The surface we are looking at today lies on a PPC domain-containing protein from a Marinimicrobia bacterium. It consists of an exposed strand edge and the neighbouring helix, and it was covered by a minibinder of 65 residues.

The target sequence: MDKSRAYMTLAKGDNINKTFESFAEVKGVGCAWLNGIGALENPEIGYYSLEDKSYYRKTFKGEYELTSLIGNITLKEGKPFSHTHITFSDTEFRVFGGHLFNANITAAGEFIMQFGSDEINREMNAEIGLPLWCLEESLG

The starting binder: SNITITDEVAKDSEGNYFAIVRVVDEDGDISDFVRMVKPEDEGSLVMTAITPDGPVRVTVPVRLN

Here is the predicted structure of the unmutated complex.
């Protein structure tokens, strides 16, 4: 039962994280790994500051090569939550990256989600200021 | 090889539709082939799935509403 996978083809206009969360919702996925490549536009990424307990955020206007996406699906307040990091490059092959908040696919997006029947819940960690994996609760 | 191929169109709680072709092999391993459904796909859309016996084309019925 832990040998399930989805080959996801995203097209122009598809929002990356929202598409992953929506698929997980319709299939009842509560624990998965994600990776893929493609082309995207207007990526909004972040860098988490432990000192400020907040993200520095930046939107890169324009179209970029999505050179990597890696992430996971877990449950946050009982709903699928897509936590992804990306790298992407411009026409001069300069590379940028960070925690992905939003981006839409342009030419194509090709992703694989590996999942099974297990679930991992996230709980807010007051010391860090982020919802993190709560493996003790997942021991059920 | 005894494999099972199924298709569906599924809708999330926000009204987004997915076309899913599921291949289950003899060991019970699942491979899903997934794309978002667009308004122009009303009627049907064709997806290609990869099976242990090679690629297959699947016509997925699409009814939005």
């Amino acid at each position: 039962m832990d040998k399930s996978r989805a080959y996801m083809t995203l097209a122009k206009g598809d929002n990356i994280n929202k598409t992953f969360e929506s698929f997980a919702e319709v299939k009842g996925v509560g624990c998965a790994w994600l990776n893929g490549i493609g082309a995207l536009e207007n990526p909004e990424i972040g860098y988490y500051s432990l000192e400020d307990k907040s993200y520095y955020r930046k939107t890169f206007k324009g179209e970029y090569e999505l050179t990597s996406l890696i992430g996971n699906i877990t449950l946050k307040e009982g709903k699928p939550f897509s936590h992804t990091h990306i790298t992407f490059s411009d026409t001069e092959f300069r590379v940028f990256g960070g925690h992905l908040f939003n981006a839409n696919i342009t030419a194509a997006g090709e992703f694989i989600m590996q999942f099974g029947s297990d679930e991992i819940n996230r709980e807010m960690n007051a010391e860090i200021g982020l919802p993190l994996w709560c493996l003790e609760e997942s021991l059920g | 090889s005894n494999i099972t191929i199924t298709d569906e169109v599924a809708k999330d709680s926000e009204g987004n539709y997915f076309a899913i072709v599921r291949v289950v092999d003899e060991d019970g391993d699942i491979s899903d082939f997934v794309r978002m459904v667009k308004p122009e796909d009303e009627g049907s859309l064709v997806m290609t799935a990869i099976t242990p016996d090679g690629p297959v084309r699947v016509t997925v019925p699409v009814r939005l509403n």

Everything I describe, structures and outcomes alike, was predicted by a model and has not been verified by experiment.

At the start, the binder's third strand lay alongside target residues K3 to T9, with binder I30, D32 and V34 making backbone hydrogen bonds. Its second strand set F18 and I20 against the target helix, around F23. Its first strand and the following loop reached target S22, E25, V26 and K27. Each trial mutated the best design so far, which I will call the parent sequence. Mutations always refer to the binder.

## Trial 1: K38->R

K38->R, compared with the parent sequence, was predicted to preserve affinity for the target. The lysine, in a loop after the third strand, formed a salt bridge with target D14. Arginine kept that bridge and added a hydrogen bond to the backbone of target K12, to no evident benefit. Either positive side chain seemed to serve, and the parent stayed as it was.

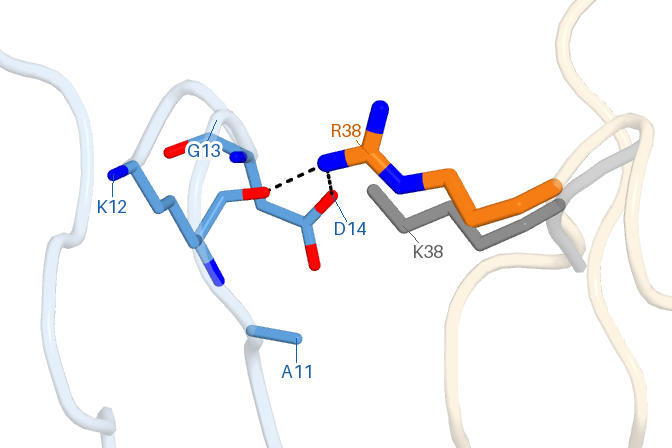
K38->R near target K12 and D14, with the old side chain in gray, the new one in orange and target residues in blue. Here and below, any dashes link polar atoms that lie close in one sampled model; the text goes by what most predictions agree on, which may be fewer bonds.

## Trial 2: F18->K and V34->A

With F18->K and V34->A, the binder's predicted hold on the target loosened. The phenylalanine had rested against target T19, S22 and F23, and lysine lost T19. On the third strand, alanine kept the valine's backbone bonds and its contact with target F23, but no longer reached M8. Binder D32 moved against F23. Both mutations removed hydrophobic surface, a plausible cause, though I cannot divide the blame. Neither was kept.

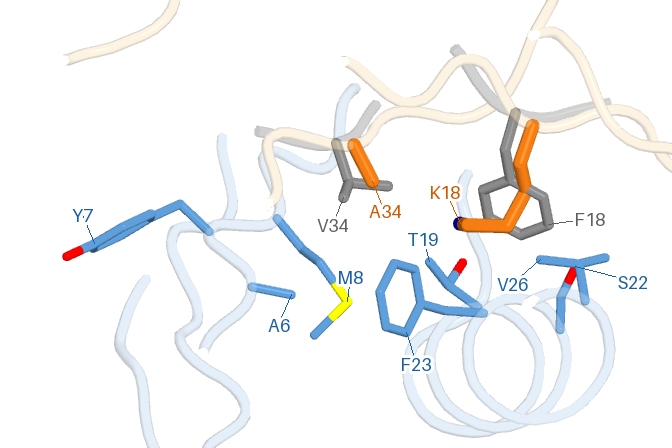
V34->A and F18->K, with target M8, T19, S22 and F23.

## Trial 3: I30->T and V34->L

The way I see it, I30->T with V34->L was a large predicted loss for binding. Threonine kept the isoleucine's contacts and added hydrogen bonds to target S4 and the K3 backbone. Leucine still met target M8 and F23, but the backbone pairing with T9 changed. Elsewhere, binder D29 and D32 gained contacts, while binder F18 lost target F23 and binder M36 lost target T19. Perhaps the longer leucine pushed its neighbours away, but it was never tested alone. The pair was dropped.

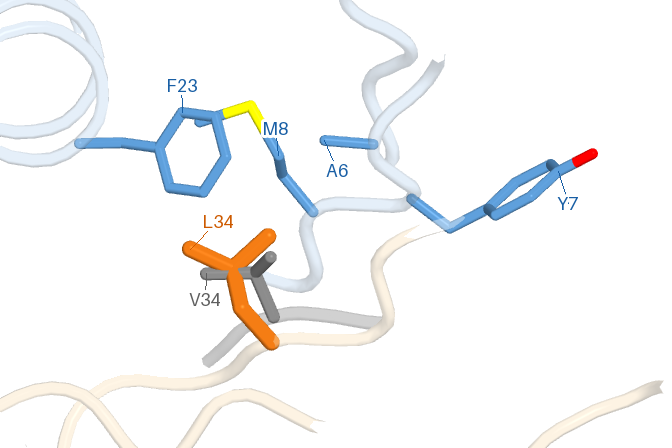
V34->L beside target A6, Y7, M8 and F23.

## Trial 4: I30->T and V34->Y

Relative to the parent sequence, I30->T with V34->Y greatly weakened the modelled association. The model could not place the binder reliably, so I have no new contacts to describe. A tyrosine may be too large for the space valine occupied by target M8 and F23. However, this trial shared its threonine with the previous one, so that remained a suspect too. The parent was retained.

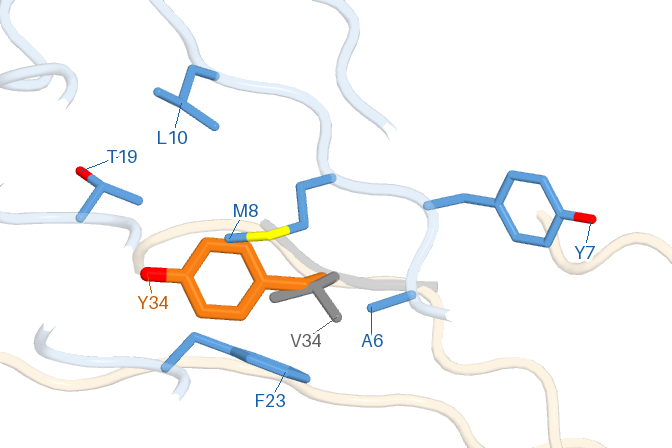
V34->Y among target Y7, M8, L10, T19 and F23.

## Trial 5: I20->F and S31->Y

The binder was changed by I20->F and S31->Y, and what followed for predicted binding was severe impairment. In the parent, the isoleucine touched target F23 and K27, and the serine hydrogen-bonded to target R5. With both replaced by aromatic rings, no trustworthy arrangement of the complex emerged. Crowding is a reasonable guess, but the cause remained open. Both mutations were discarded.

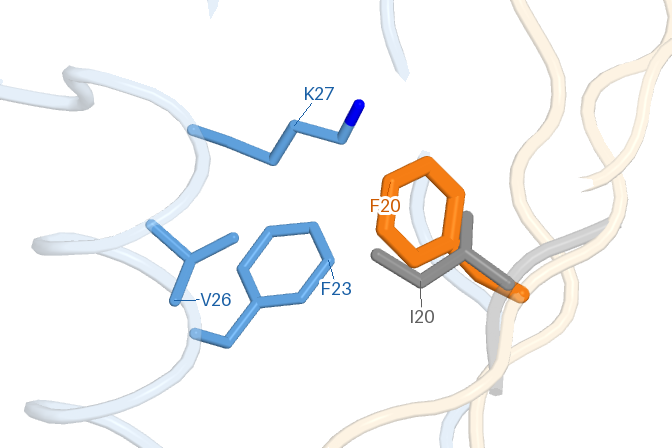
I20->F next to target F23, V26 and K27.

## Trial 6: E8->Q and R35->Y

What happened to computed binding with E8->Q and R35->Y was that it went down. The first-strand glutamate had formed a salt bridge with target K27, which glutamine reduced to a neutral hydrogen bond. At binder position 35, arginine and tyrosine alike only grazed target T9. The lost charge pairing is the more visible explanation, although the tyrosine may have contributed. Neither went forward.

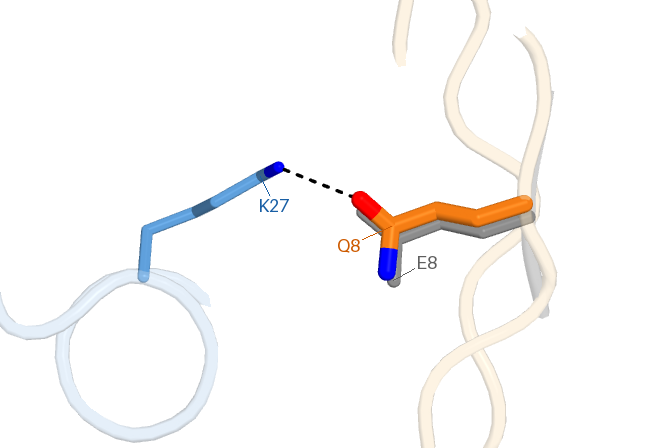
E8->Q facing target K27.

## Trial 7: D7->A and I30->V

D7->A with I30->V was predicted to leave affinity about where the parent sequence had it. Binder position 7 made no lasting contact with the target as either residue. Valine, like isoleucine, lay against target S4 and paired with the R5 backbone, and it added a backbone bond to K3. Both side chains are beta-branched and suit a strand, which may explain the tolerance. The parent stood.

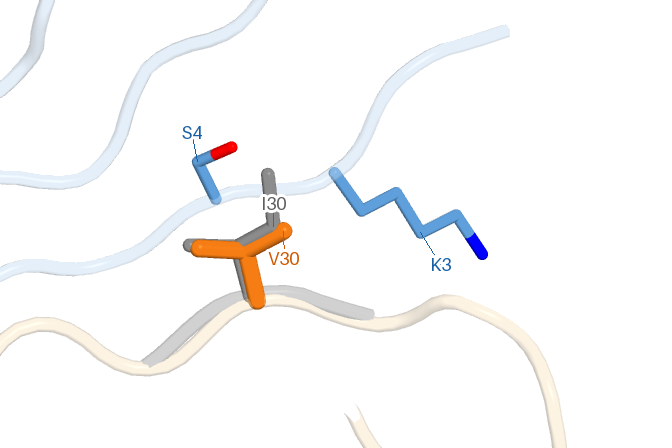
I30->V beside target K3 and S4.

## Trial 8: I20->Q

With I20->Q, the modelled grip on the target slackened. Isoleucine had offered a nonpolar surface to target F23 and K27. Glutamine made a hydrogen bond to K27 but gave up F23. Because this mutation came alone, the lesson is cleaner: an exposed hydrogen bond was apparently a poor exchange for covering an aromatic ring. Isoleucine stayed.

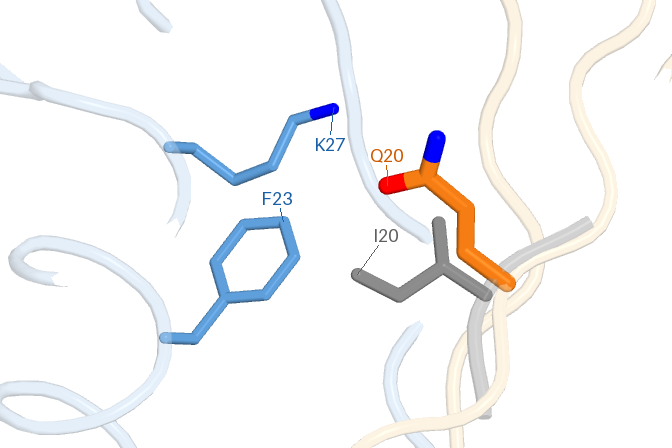
I20->Q with target F23 and K27.

## Trial 9: A10->S and D12->T

As I read the prediction, A10->S with D12->T was a non-event for binding. Alanine had sat against target V26, which serine only brushed. Threonine stayed against target S22, losing the aspartate's hydrogen bond but also its charge next to target E25. Binder S13 lost its backbone bond to E25. Small losses may have been offset by relief of repulsion, or these contacts may have mattered little. The parent was unchanged.

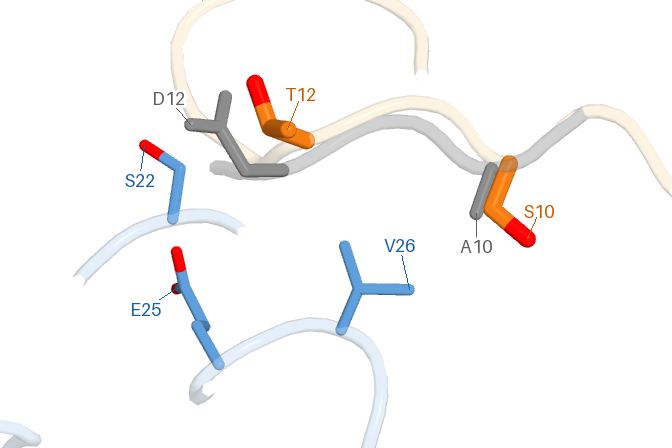
D12->T and A10->S along target S22, E25 and V26.

## Trial 10: D7->P and R22->Q

Relative to the parent sequence, D7->P with R22->Q strengthened the predicted association. Binder R22, on the second strand, had held a positive charge close to target K27, whereas the neutral glutamine made only glancing contact. K27 now formed a salt bridge with binder D32, leaving binder E8 and I20. Proline, like the aspartate before it, stayed off the target.

I infer that removing the repulsion let K27 settle with a new partner, though proline could have helped through the binder's own shape. Both mutations entered the new parent sequence.

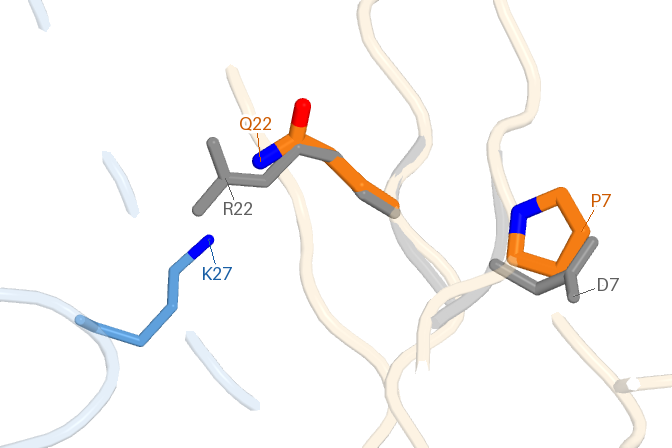
R22->Q and D7->P, shown with target K27.

## Trial 11: D32->W and M36->H

The binder next received D32->W and M36->H, and the predicted consequence was a major impairment. Tryptophan kept the backbone pairing and spread across target S4, A6, F23, K27 and F115. The aspartate's salt bridge vanished, and K27 returned to binder E8 and I20. Histidine stayed by target D14 but swapped methionine's packing against T19 for a hydrogen bond. The lost bridge, the bulk or the more polar residue at 36 could each be responsible. Broader contact did not make a better design, and the pair was rejected.

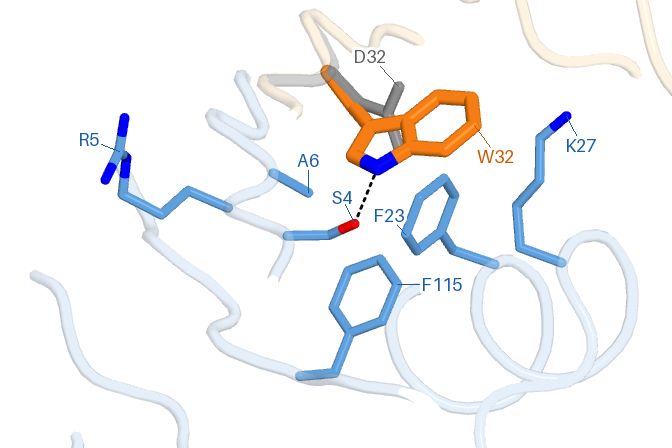
D32->W among target S4, A6, F23, K27 and F115.

## Trial 12: I30->V

With I30->V on its own, predicted binding stayed put. Both residues touched target S4 and paired with the R5 backbone. This time it was the isoleucine that had the backbone bond to K3 and the valine that lacked it, the reverse of trial 7. That bond seemed to come and go without consequence. The parent kept isoleucine.

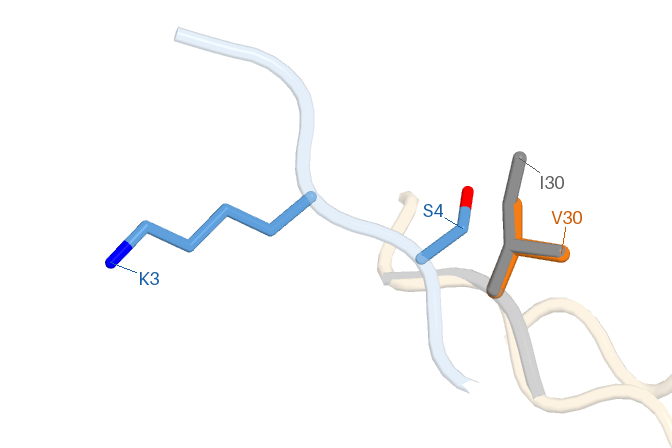
I30->V near target K3 and S4.

## Trial 13: M36->L

M36->L, compared with the parent sequence, was predicted to enhance affinity. Toward the end of the third strand, methionine and leucine both nestled against target D14 and T19, so the contacts do not explain the gain. Leucine is less flexible and might fill the same space at a smaller cost in freedom of movement. It was carried into the new parent sequence.

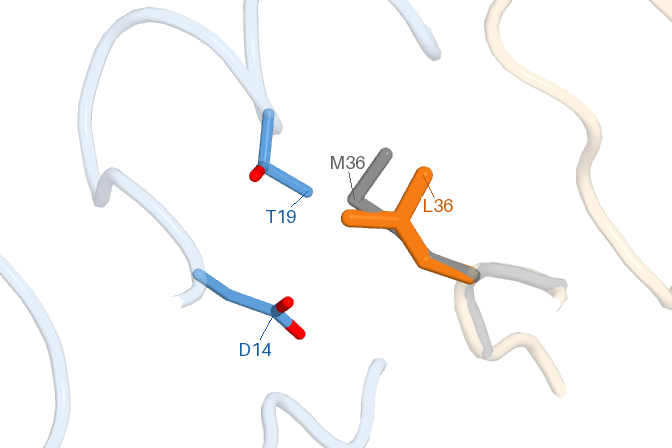
M36->L against target D14 and T19.

## Trial 14: S13->F

With S13->F, the binder's computed hold became looser. This loop serine had hydrogen-bonded to target E25 through both backbone and side chain. Phenylalanine merely leaned against the glutamate. A carboxylate is well served by hydrogen-bond donors, so replacing a hydroxyl with a nonpolar ring probably left it poorly satisfied. Serine was retained.

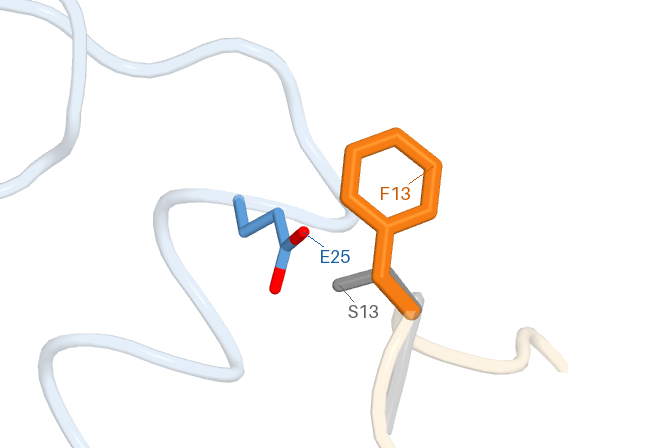
S13->F beside target E25.

## Trial 15: S31->F

To my eye, S31->F was a loss for predicted binding. In this parent the serine only skimmed target R5 and Y7, while phenylalanine lay against both. That looks attractive, so the contacts do not account for the result. An aromatic residue here was also part of the setback in trial 5, which suggests a poor tolerance for bulk. The mutation was dropped.

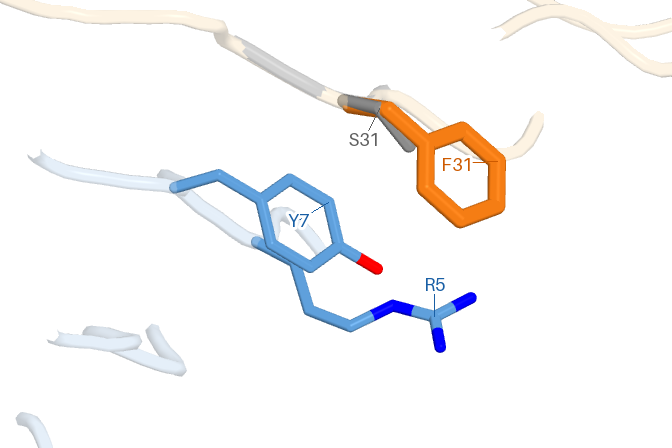
S31->F with target R5 and Y7.

## Trial 16: D12->G

Relative to the parent sequence, D12->G did not appreciably alter the modelled association. Glycine removed both the hydrogen bond to target S22 and the like charge near E25, leaving faint contact with S22 and V26. Binder N16 took over bonding to S22, and binder S13 lost its backbone bond to E25. As in trial 9, the aspartate appeared dispensable, but it stayed in the parent.

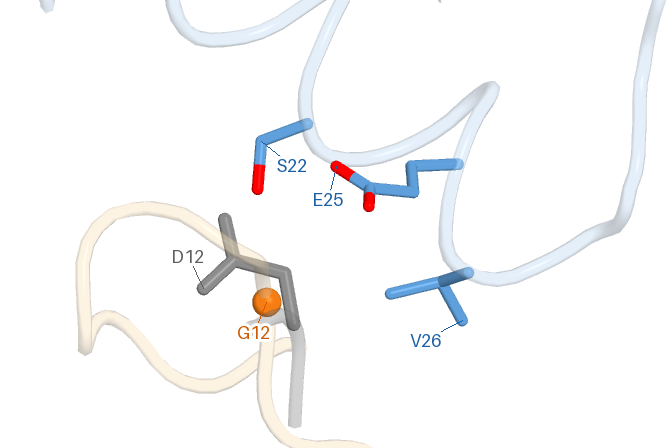
D12->G near target S22, E25 and V26.

## Trial 17: D29->E

The binder was altered by D29->E, with no net effect expected on binding. In this parent the aspartate, at the start of the third strand, had no persistent partner on the target. The longer glutamate just reached target K3 and R5 without forming a salt bridge. Opposite charges in loose proximity apparently offered little, and the mutation was not adopted.

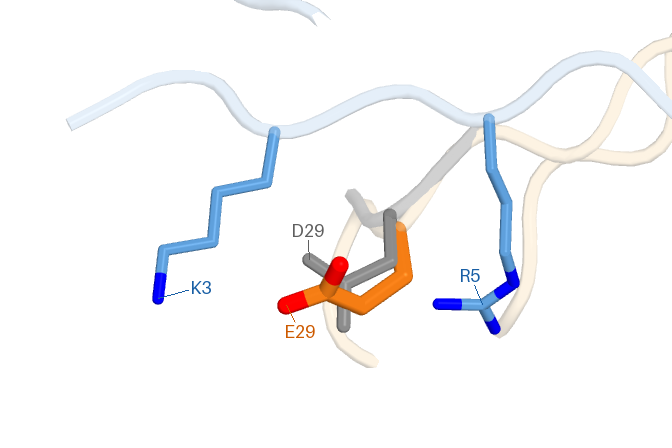
D29->E near target K3 and R5.

## Trial 18: F33->H

What happened to predicted binding with F33->H was that it fell. Both rings lay against target Y7, so the contact itself survived. Histidine is smaller and more polar, and I suspect it made a poorer partner for the tyrosine, although the contacts alone cannot show that. Phenylalanine remained.

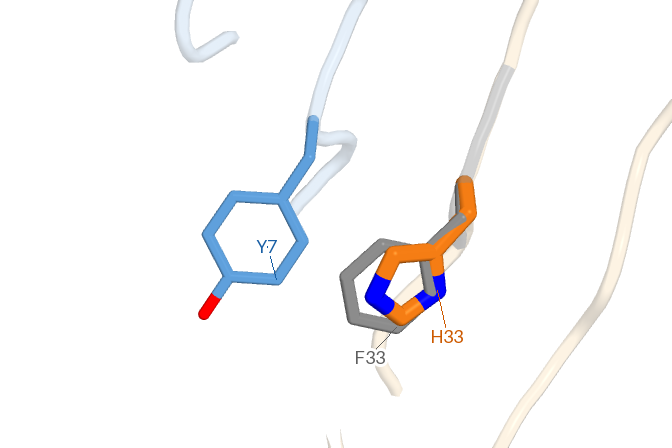
F33->H against target Y7.

## The overall design

The best design was the one from trial 13, carrying D7->P, R22->Q and M36->L. It was predicted to bind far better than the start, with a confidently modelled interface.

Its sequence: SNITITPEVAKDSEGNYFAIVQVVDEDGDISDFVRLVKPEDEGSLVMTAITPDGPVRVTVPVRLN

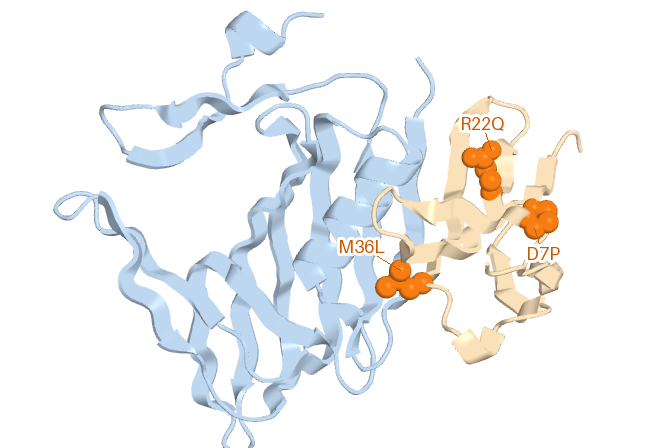
The whole final complex, with the target in pale blue, the binder in pale orange and the side chains that differ from the start as orange spheres.

So what did this target want? The predictions favored a strand paired with target R5, Y7 and T9 through binder positions 30, 32 and 34. Isoleucine or valine served at 30, and phenylalanine at 33 suited target Y7. Around target T19 and F23, they favored close-fitting hydrophobic residues: binder F18, I20, V34 and L36. The evidence for F18 and V34 came only from paired mutations.

At the polar rim, the predictions favored lysine or arginine at binder 38 for target D14, and serine at 13 for target E25. Target K27 was best served by an acidic partner, binder D32, with a neutral residue at binder 22, though neither was tested alone. Binder positions 10, 12 and 29 tolerated the changes tried.

The predictions argued against a positive charge beside target K27, polar replacements at binder 20 and 33, and aromatic residues at binder 13 and 31. Designs with larger residues at binder 20, 32 or 34 also fared badly, always alongside another mutation. On this surface, matching size and charge appeared to matter more than adding contacts.